Substitutions in a minibinder against a bacterial 2Fe-2S ferredoxin-type domain

Target sequence: MLVKSEGTNSQIEVIVDGDSHHFELAENGDTILDAAIAIDADVPFACKGGVCCACKAKVMEGSVKMDVNYALDEDEVEEGYILTCQSHPTSDKVVIDFDEI

Starting binder sequence: SNAFIDYIIRMLERRLRDDIENSPLPRKYFDVHVAYIRTVESEEEAIHAADELIKLIKRYRRKHQ

A model of the two together, with the target as the first chain:
């Protein structure tokens, strides 16, 4: 993925503990995890470095890219799992579910 | 510091033994988090990472039982 325009925002929905949280996020902006923390969603994390699975979630709609991934295997990625601490949206709408584990 | 980290890891092993014994994915989560815990410098970070691992594995087992 090449650098995208800074003016392109995605509509993000994050589901955690059965609650939905909504925000906008540019591909070249914060990670999905940090953006969710910024709006006070109680999302899980530990390393924030792509080396643990605490921030793992599943993409239910849309697409993301990960900066790095040292913790998820190929099967997990193929099933739609992501490390939200490394993830940026690449589609207009993205739905992330932390409860789908 | 090394003693504290070793204590945390042994506690995790005892606490999560049944959850990871027959489950490859929880076993991987355990191994990945333990590797991370061994790199941290603060006791607070180690405790937080351990707590997050326990929550992750218990949530996984609850969903898949």
């Amino acid at each position: 993925m090449l650098v995208k325009s800074e003016g392109t925002n995605s509509q993000i929905e994050v589901i955690v503990d059965g609650d939905s949280h909504h925000f906008e996020l540019a591909e070249n902006g914060d990670t999905i995890l940090d953006a969710a923390i910024a709006i006070d969603a109680d999302v899980p994390f530990a390393c924030k470095g792509g080396v643990c699975c605490a921030c793992k979630a599943k993409v239910m709609e849309g697409s993301v890219k990960m900066d790095v991934n040292y913790a998820l295997d190929e099967d997990e990625v193929e099933e739609g799992y992501i490390l939200t601490c490394q993830s940026h949206p690449t589609s207009d709408k993205v739905v992330i579910d932390f409860d789908e584990i | 510091s090394n003693a504290f980290i070793d204590y945390i890891i042994r506690m995790l092993e005892r606490r999560l033994r049944d959850d990871i014994e027959n489950s490859p994915l929880p076993r991987k989560y355990f191994d990945v988090h333990v590797a991370y815990i061994r790199t941290v410098e603060s006791e607070e970070e180690a405790i937080h990472a351990a707590d997050e691992l326990i929550k992750l594995i218990k949530r996984y087992r609850r969903k898949h039982q």

The site on this 2Fe-2S ferredoxin-type domain-containing protein centers on a largely nonpolar loop running from P44 to A54. Nearby lie the target's K56, an acidic stretch from D73 to E79, and the C-terminal tail, F98 to I101. The 65-residue binder meets the loop with both its second and third helices, with helix 2 extending to the acidic stretch and helix 3 to the tail. All structures and outcomes here come from computation, not from measured binding. Each mutant is compared with the working design, the best one up to that point.

The first mutant is L25->R, in helix 2, where the binder's leucine only grazes target K56 and E76. The substitution is predicted to improve binding and enters the working design. Arginine lies against target E76 and forms a salt bridge with E79, so a long, positive side chain probably makes better use of this acidic surface.

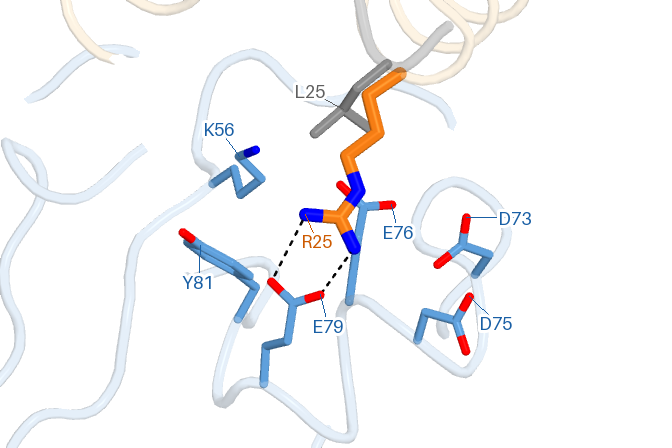
L25->R, with the old side chain in gray, the new one in orange and target residues, including K56, E76 and E79, in blue. Only one of the repeated predictions is pictured each time, with dashes for its possible hydrogen bonds; the description keeps to bonds found in a majority of the models.

Next is Y29->V, also in helix 2. This tyrosine rests on target C53 and hydrogen bonds to K56 and E76. The mutant ranks far lower, so tyrosine stays. Valine keeps the C53 contact but reaches neither of the other partners, suggesting that a small, branched side chain cannot span this space.

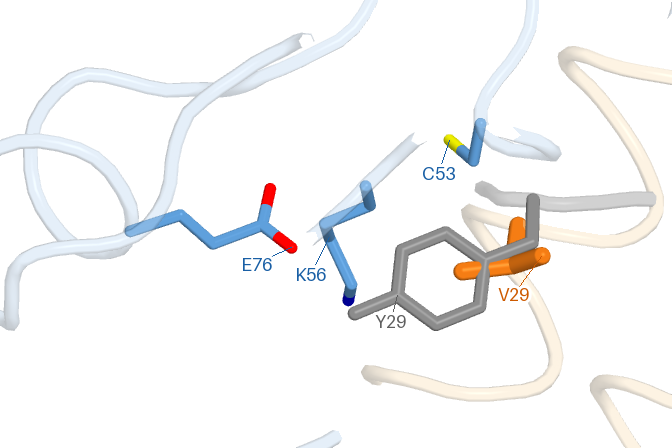
Y29->V with target C53, K56 and E76.

K28->M replaces a helix 2 lysine that hydrogen bonds to the backbone of target A71 and forms salt bridges with D73 and E76. Predicted binding is weaker, and the substitution is dropped. Methionine still lies along D73 and E76, but without an amino group it makes none of those polar interactions, which likely accounts for the loss.

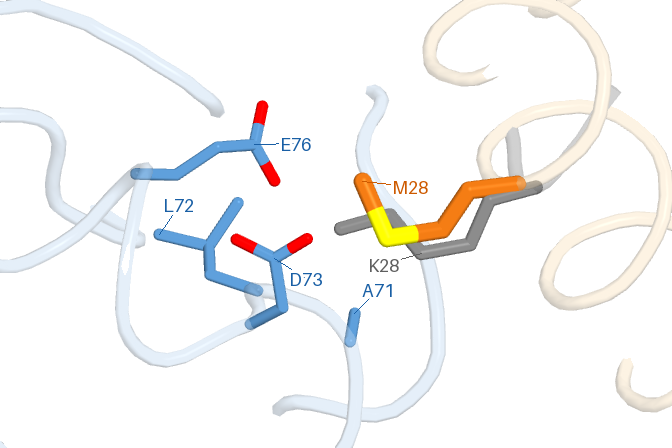
K28->M with target A71, L72, D73 and E76.

K28->I tests a shorter, branched residue in place of that same lysine and its links to target A71, D73 and E76. The calculation strongly disfavors it, and lysine remains. Isoleucine makes no lasting contact with the target, while binder Y29 loses its hydrogen bond to E76 and binder R25 sits near the like-charged target K56. Giving up reach as well as charge appears to cost more than giving up charge alone.

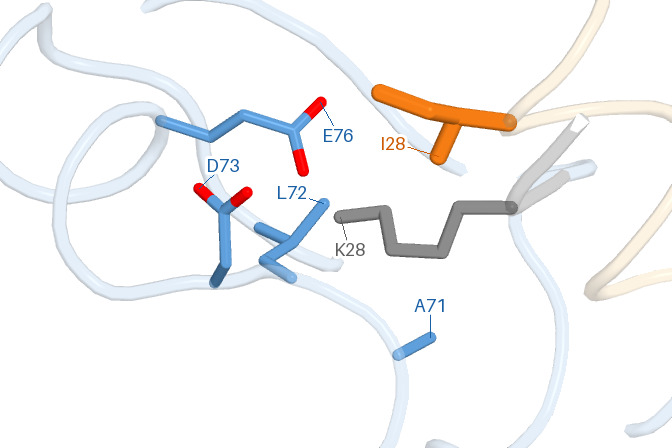
K28->I with target A71, L72, D73 and E76.

In helix 3, R59->K changes an arginine that only brushes target F98 and I101. This mutant is predicted to bind more tightly and becomes the working design. Lysine forms salt bridges with target D17 and D99 and settles against I101, although binder L56 loses its contact with I101 and binder K63 its contacts with E100 and I101. The slimmer side chain may simply fit better beside the tail.

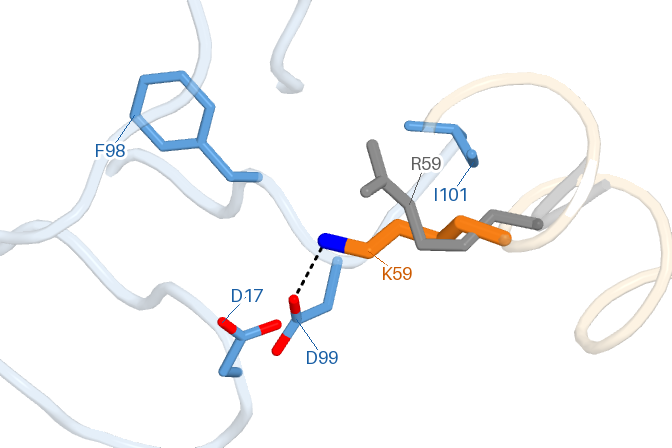
R59->K with target D17, F98, D99 and I101.

A49->L enlarges a helix 3 alanine that makes only glancing contact with target A46. It is predicted to impair binding and is not kept. Leucine does reach A46, but binder Y36 loses its own contact there, even as a few others appear elsewhere. The extra bulk may disturb the way the binder sits on the loop.

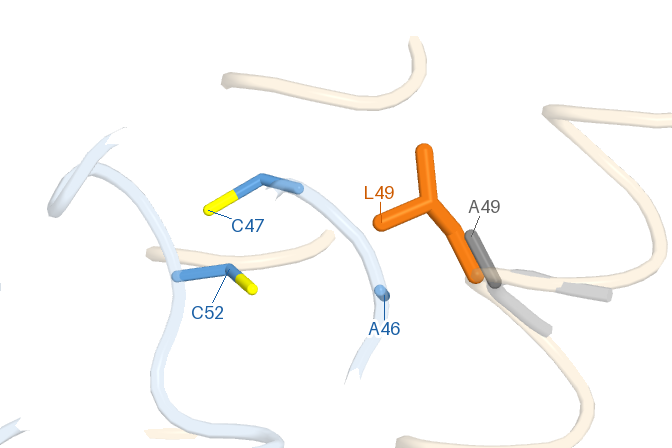
A49->L with target A46, C47 and C52.

E52->G removes the side chain of a helix 3 glutamate that leans on target P44. Predicted binding is much weaker, so glutamate is retained. Glycine has no persistent target contact, and binder K63 loses a hydrogen bond to the backbone of target D99. Leaving P44 uncovered is a plausible cause, as is glycine's tendency to destabilize helices.

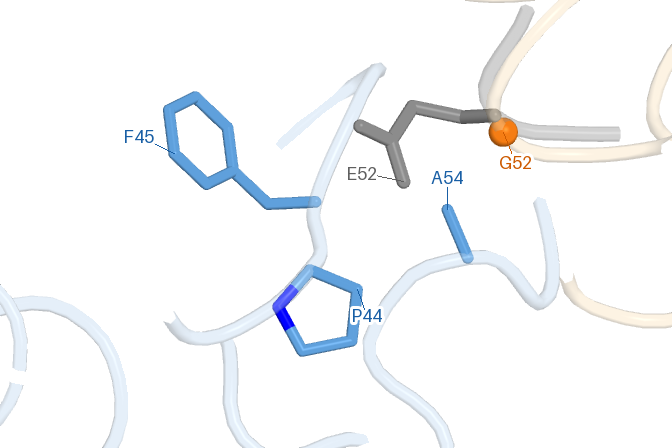
E52->G with target P44, F45 and A54.

R25->K revisits the binder arginine that now forms salt bridges with target D75 and E79 and lies against E76. The mutant ranks lower, and the working design keeps arginine. Lysine preserves the E76 contact but pairs with D73 and D75, leaving E79. Since the charge is unchanged, arginine's longer reach and broader charged group probably matter.

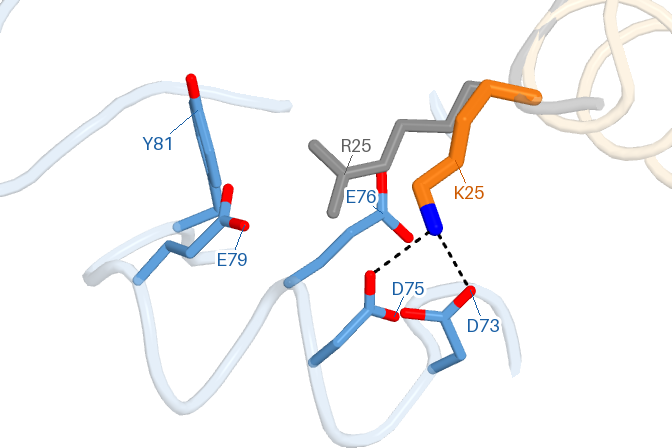
R25->K with target D73, D75, E76, E79 and Y81.

E52->Y puts an aromatic ring in place of the binder glutamate touching target P44. This is predicted to impair binding severely and is discarded. Tyrosine also touches P44, so the contacts do not explain the result. Taken with the glycine mutant, it suggests that covering P44 is not enough and that glutamate's shape or charge counts too.

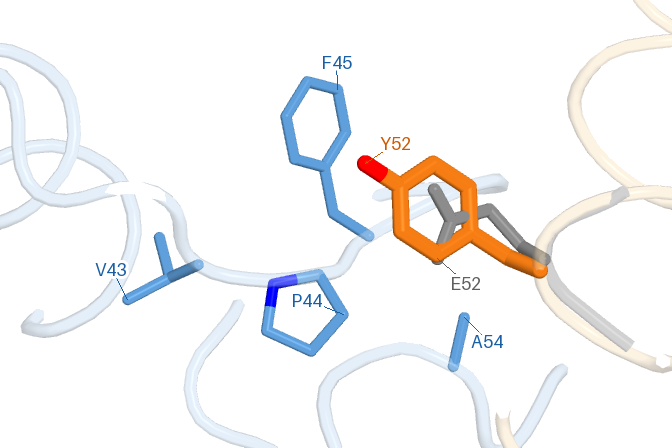
E52->Y with target V43, P44, F45 and A54.

K59->M takes the charge off the binder lysine that pairs with target D17 and D99 and rests against I101. Predicted binding is essentially unchanged, and the working design stays as it is. Methionine keeps only the I101 contact. The salt bridges therefore seem dispensable, and the earlier gain from lysine may owe more to a slender, flexible chain fitting against I101.

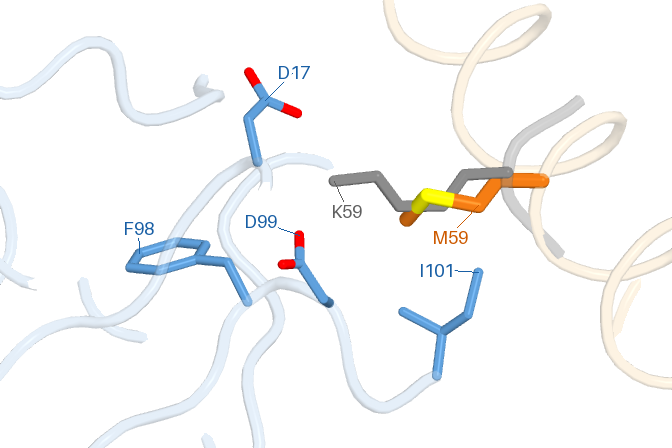
K59->M with target D17, F98, D99 and I101.

K59->Y exchanges the same lysine, with its contacts to target D17, D99 and I101, for a ring. The calculation disfavors this mutant, so lysine holds its place. Tyrosine touches I101 and hydrogen bonds to the D99 backbone, but binder H33 loses its hydrogen bonds to the backbone of target C53 and A54. A bulky group at the tail may shift the binder enough to loosen its hold on the central loop.

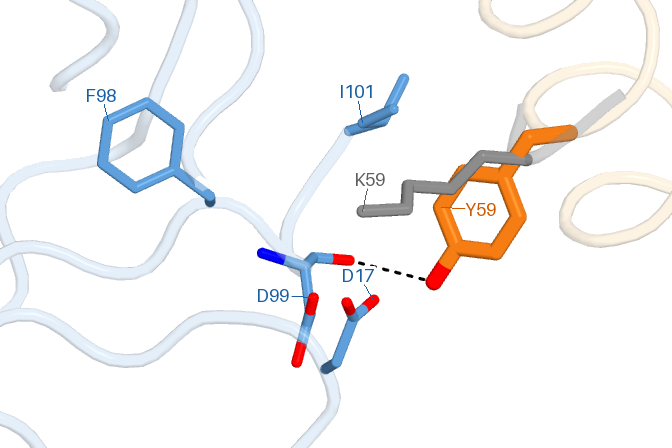
K59->Y with target D17, F98, D99 and I101.

H48->K alters a helix 3 histidine that hydrogen bonds to the backbone of target F45 and touches A46. Predicted binding is stronger, and K48 joins the working design. Lysine preserves both interactions and also lies against F45. Elsewhere, binder E52 gains contact with target A54 and binder L56 with I101, while binder Y36 leaves A46. The flexible chain may let helix 3 seat more closely.

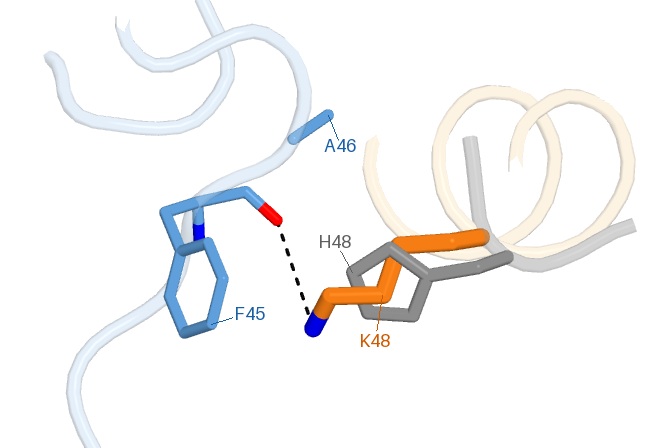
H48->K with target F45 and A46.

Back in helix 2, H33->D replaces a histidine that touches target C52, C53 and A54 and hydrogen bonds to the backbone of the latter two. The mutant ranks higher and is carried forward. Aspartate gives up A54 but keeps both cysteine contacts and the hydrogen bond to C53. Binder V32 now reaches C53 and binder Y36 reaches C52, although binder K28 loses its salt bridge with D73 and binder K48 its contact with A46. A shorter hydrogen bond acceptor perhaps lets its neighbors close in on the loop.

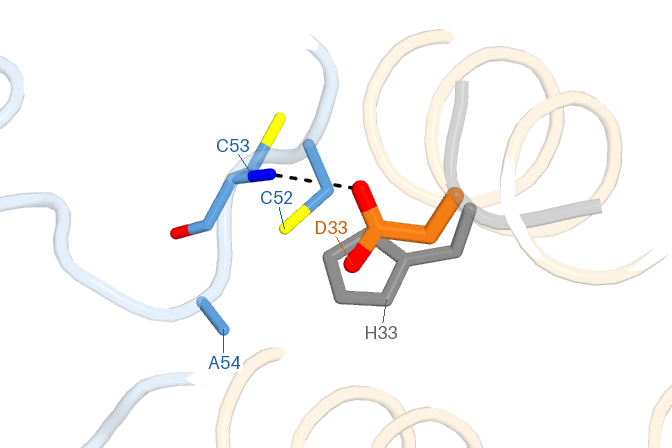
H33->D with target C52, C53 and A54.

K63->F, near the end of helix 3, changes a lysine that hydrogen bonds to the backbone of target D99. The mutant is predicted to bind much more weakly and is set aside. Phenylalanine lies against D99 and I101 but cannot make the hydrogen bond, and binder L56 loses contact with I101. This spot beside the acidic tail appears to suit a flexible, positive donor better than a nonpolar ring.

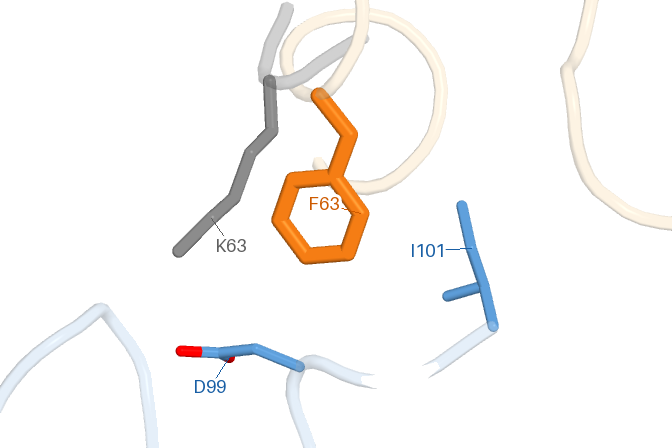
K63->F with target D99 and I101, the old binder superimposed on the new pose.

K28->V returns to the binder lysine that, at this stage, hydrogen bonds to the backbone of target A71 and pairs with E76. It ranks far lower, and K28 stays. The calculation cannot place this mutant reliably on the target, so its contacts are unknown. The result is consistent with methionine and isoleucine, pointing to a need for both length and a charged tip.

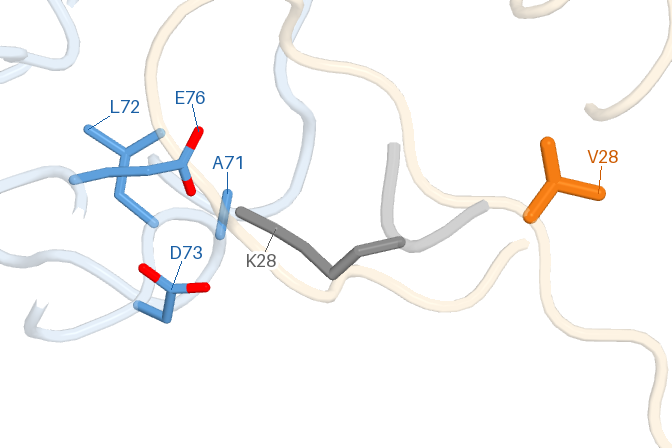
K28->V with target A71, L72, D73 and E76, the mutant superimposed on the earlier design's pose.

Y29->F removes just the hydroxyl from the binder tyrosine, which now touches target C53, K56 and E76 and hydrogen bonds to E76. The two designs rank about equally, and tyrosine is left in place. Phenylalanine loses E76 but still covers C53 and K56. Set beside the valine result, this suggests that the ring provides most of the value at this position.

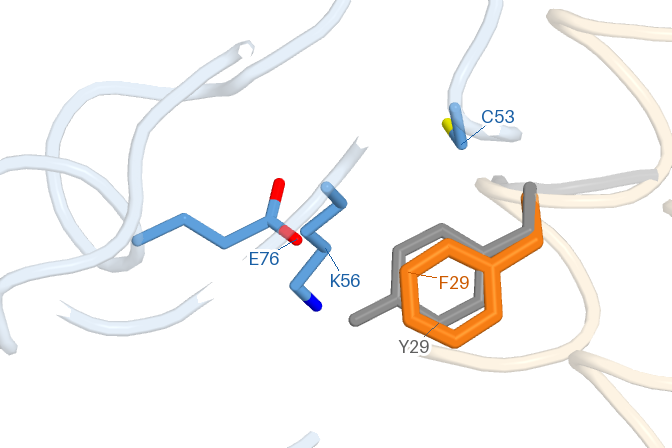
Y29->F with target C53, K56 and E76.

Y36->F makes the same chemical change to the helix 2 tyrosine lying against target C47, V51 and C52. The calculation strongly disfavors it, and the working design keeps Y36. No dependable binding pose emerges for the mutant. The hydroxyl appears to matter here, but the tyrosine shows no hydrogen bond to the target, so the contacts leave the reason open.

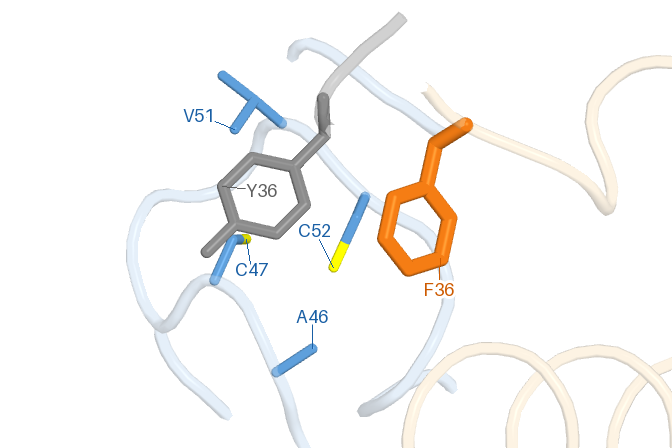
Y36->F with target A46, C47, V51 and C52, the mutant superimposed on the earlier design's pose.

D33->M replaces the binder aspartate that touches target C52 and C53 and hydrogen bonds to the C53 backbone. Predicted binding is far weaker, so aspartate stays. Methionine touches both cysteines and A54 but makes no backbone hydrogen bond, and binder Y29, L56 and K63 each lose an interaction. Histidine and aspartate both make that bond, so a polar partner for the loop backbone seems more useful than added nonpolar contact.

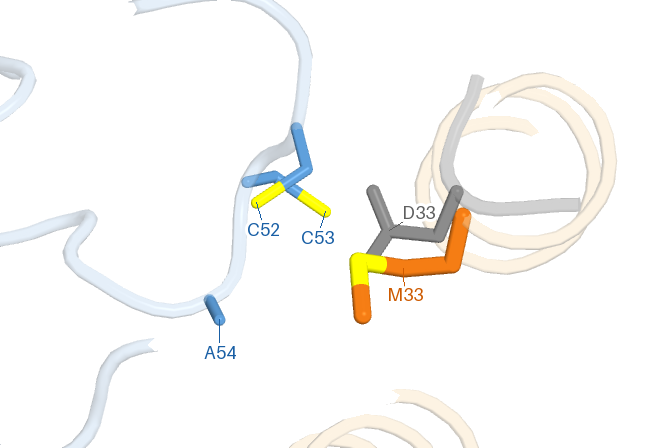
D33->M with target C52, C53 and A54.

The best design overall carries L25->R/H33->D/H48->K/R59->K. It ranks far higher than the starting binder, and its interface is predicted with confidence.

Final binder sequence: SNAFIDYIIRMLERRLRDDIENSPRPRKYFDVDVAYIRTVESEEEAIKAADELIKLIKKYRRKHQ

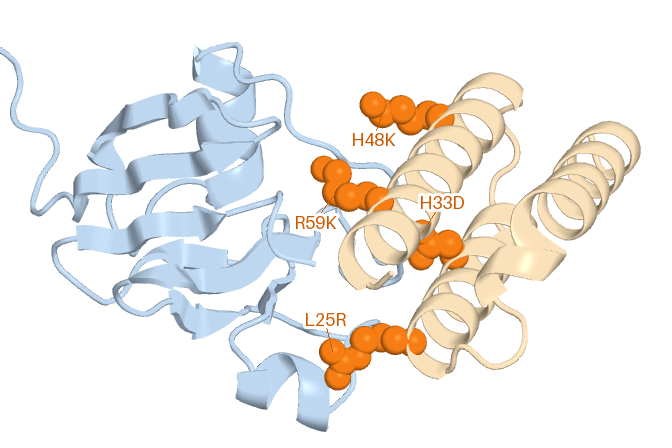
The final complex, with the target in pale blue, the binder in pale orange and the side chains that differ from the start as orange spheres.

At the target's central loop, the predictions favor a close fit with specific polar groups. Binder position 33 does best with aspartate, which hydrogen bonds to the backbone of target C53, and position 36 needs tyrosine over phenylalanine against C47, V51 and C52. Position 29 wants an aromatic ring across target C53 and K56, with the hydroxyl optional. On helix 3, the preferred residues are lysine at 48 against target F45, a small alanine at 49, and glutamate at 52 beside P44.

Along the target's acidic stretch, the calculation favors long, positive side chains: arginine at binder position 25, reaching E79, and lysine at 28, linking the A71 backbone with E76. At the tail, it prefers a slender lysine or methionine at 59 against target I101, and lysine at 63 for the D99 backbone. Binder V32, L56, Y60 and H64 also contact the target but remain untested. The predictions argue against nonpolar replacements at 28, 33 and 63, shrinking 29 to valine or 52 to glycine, and adding bulk at 49, 52 or 59, even where the new side chain touches the target.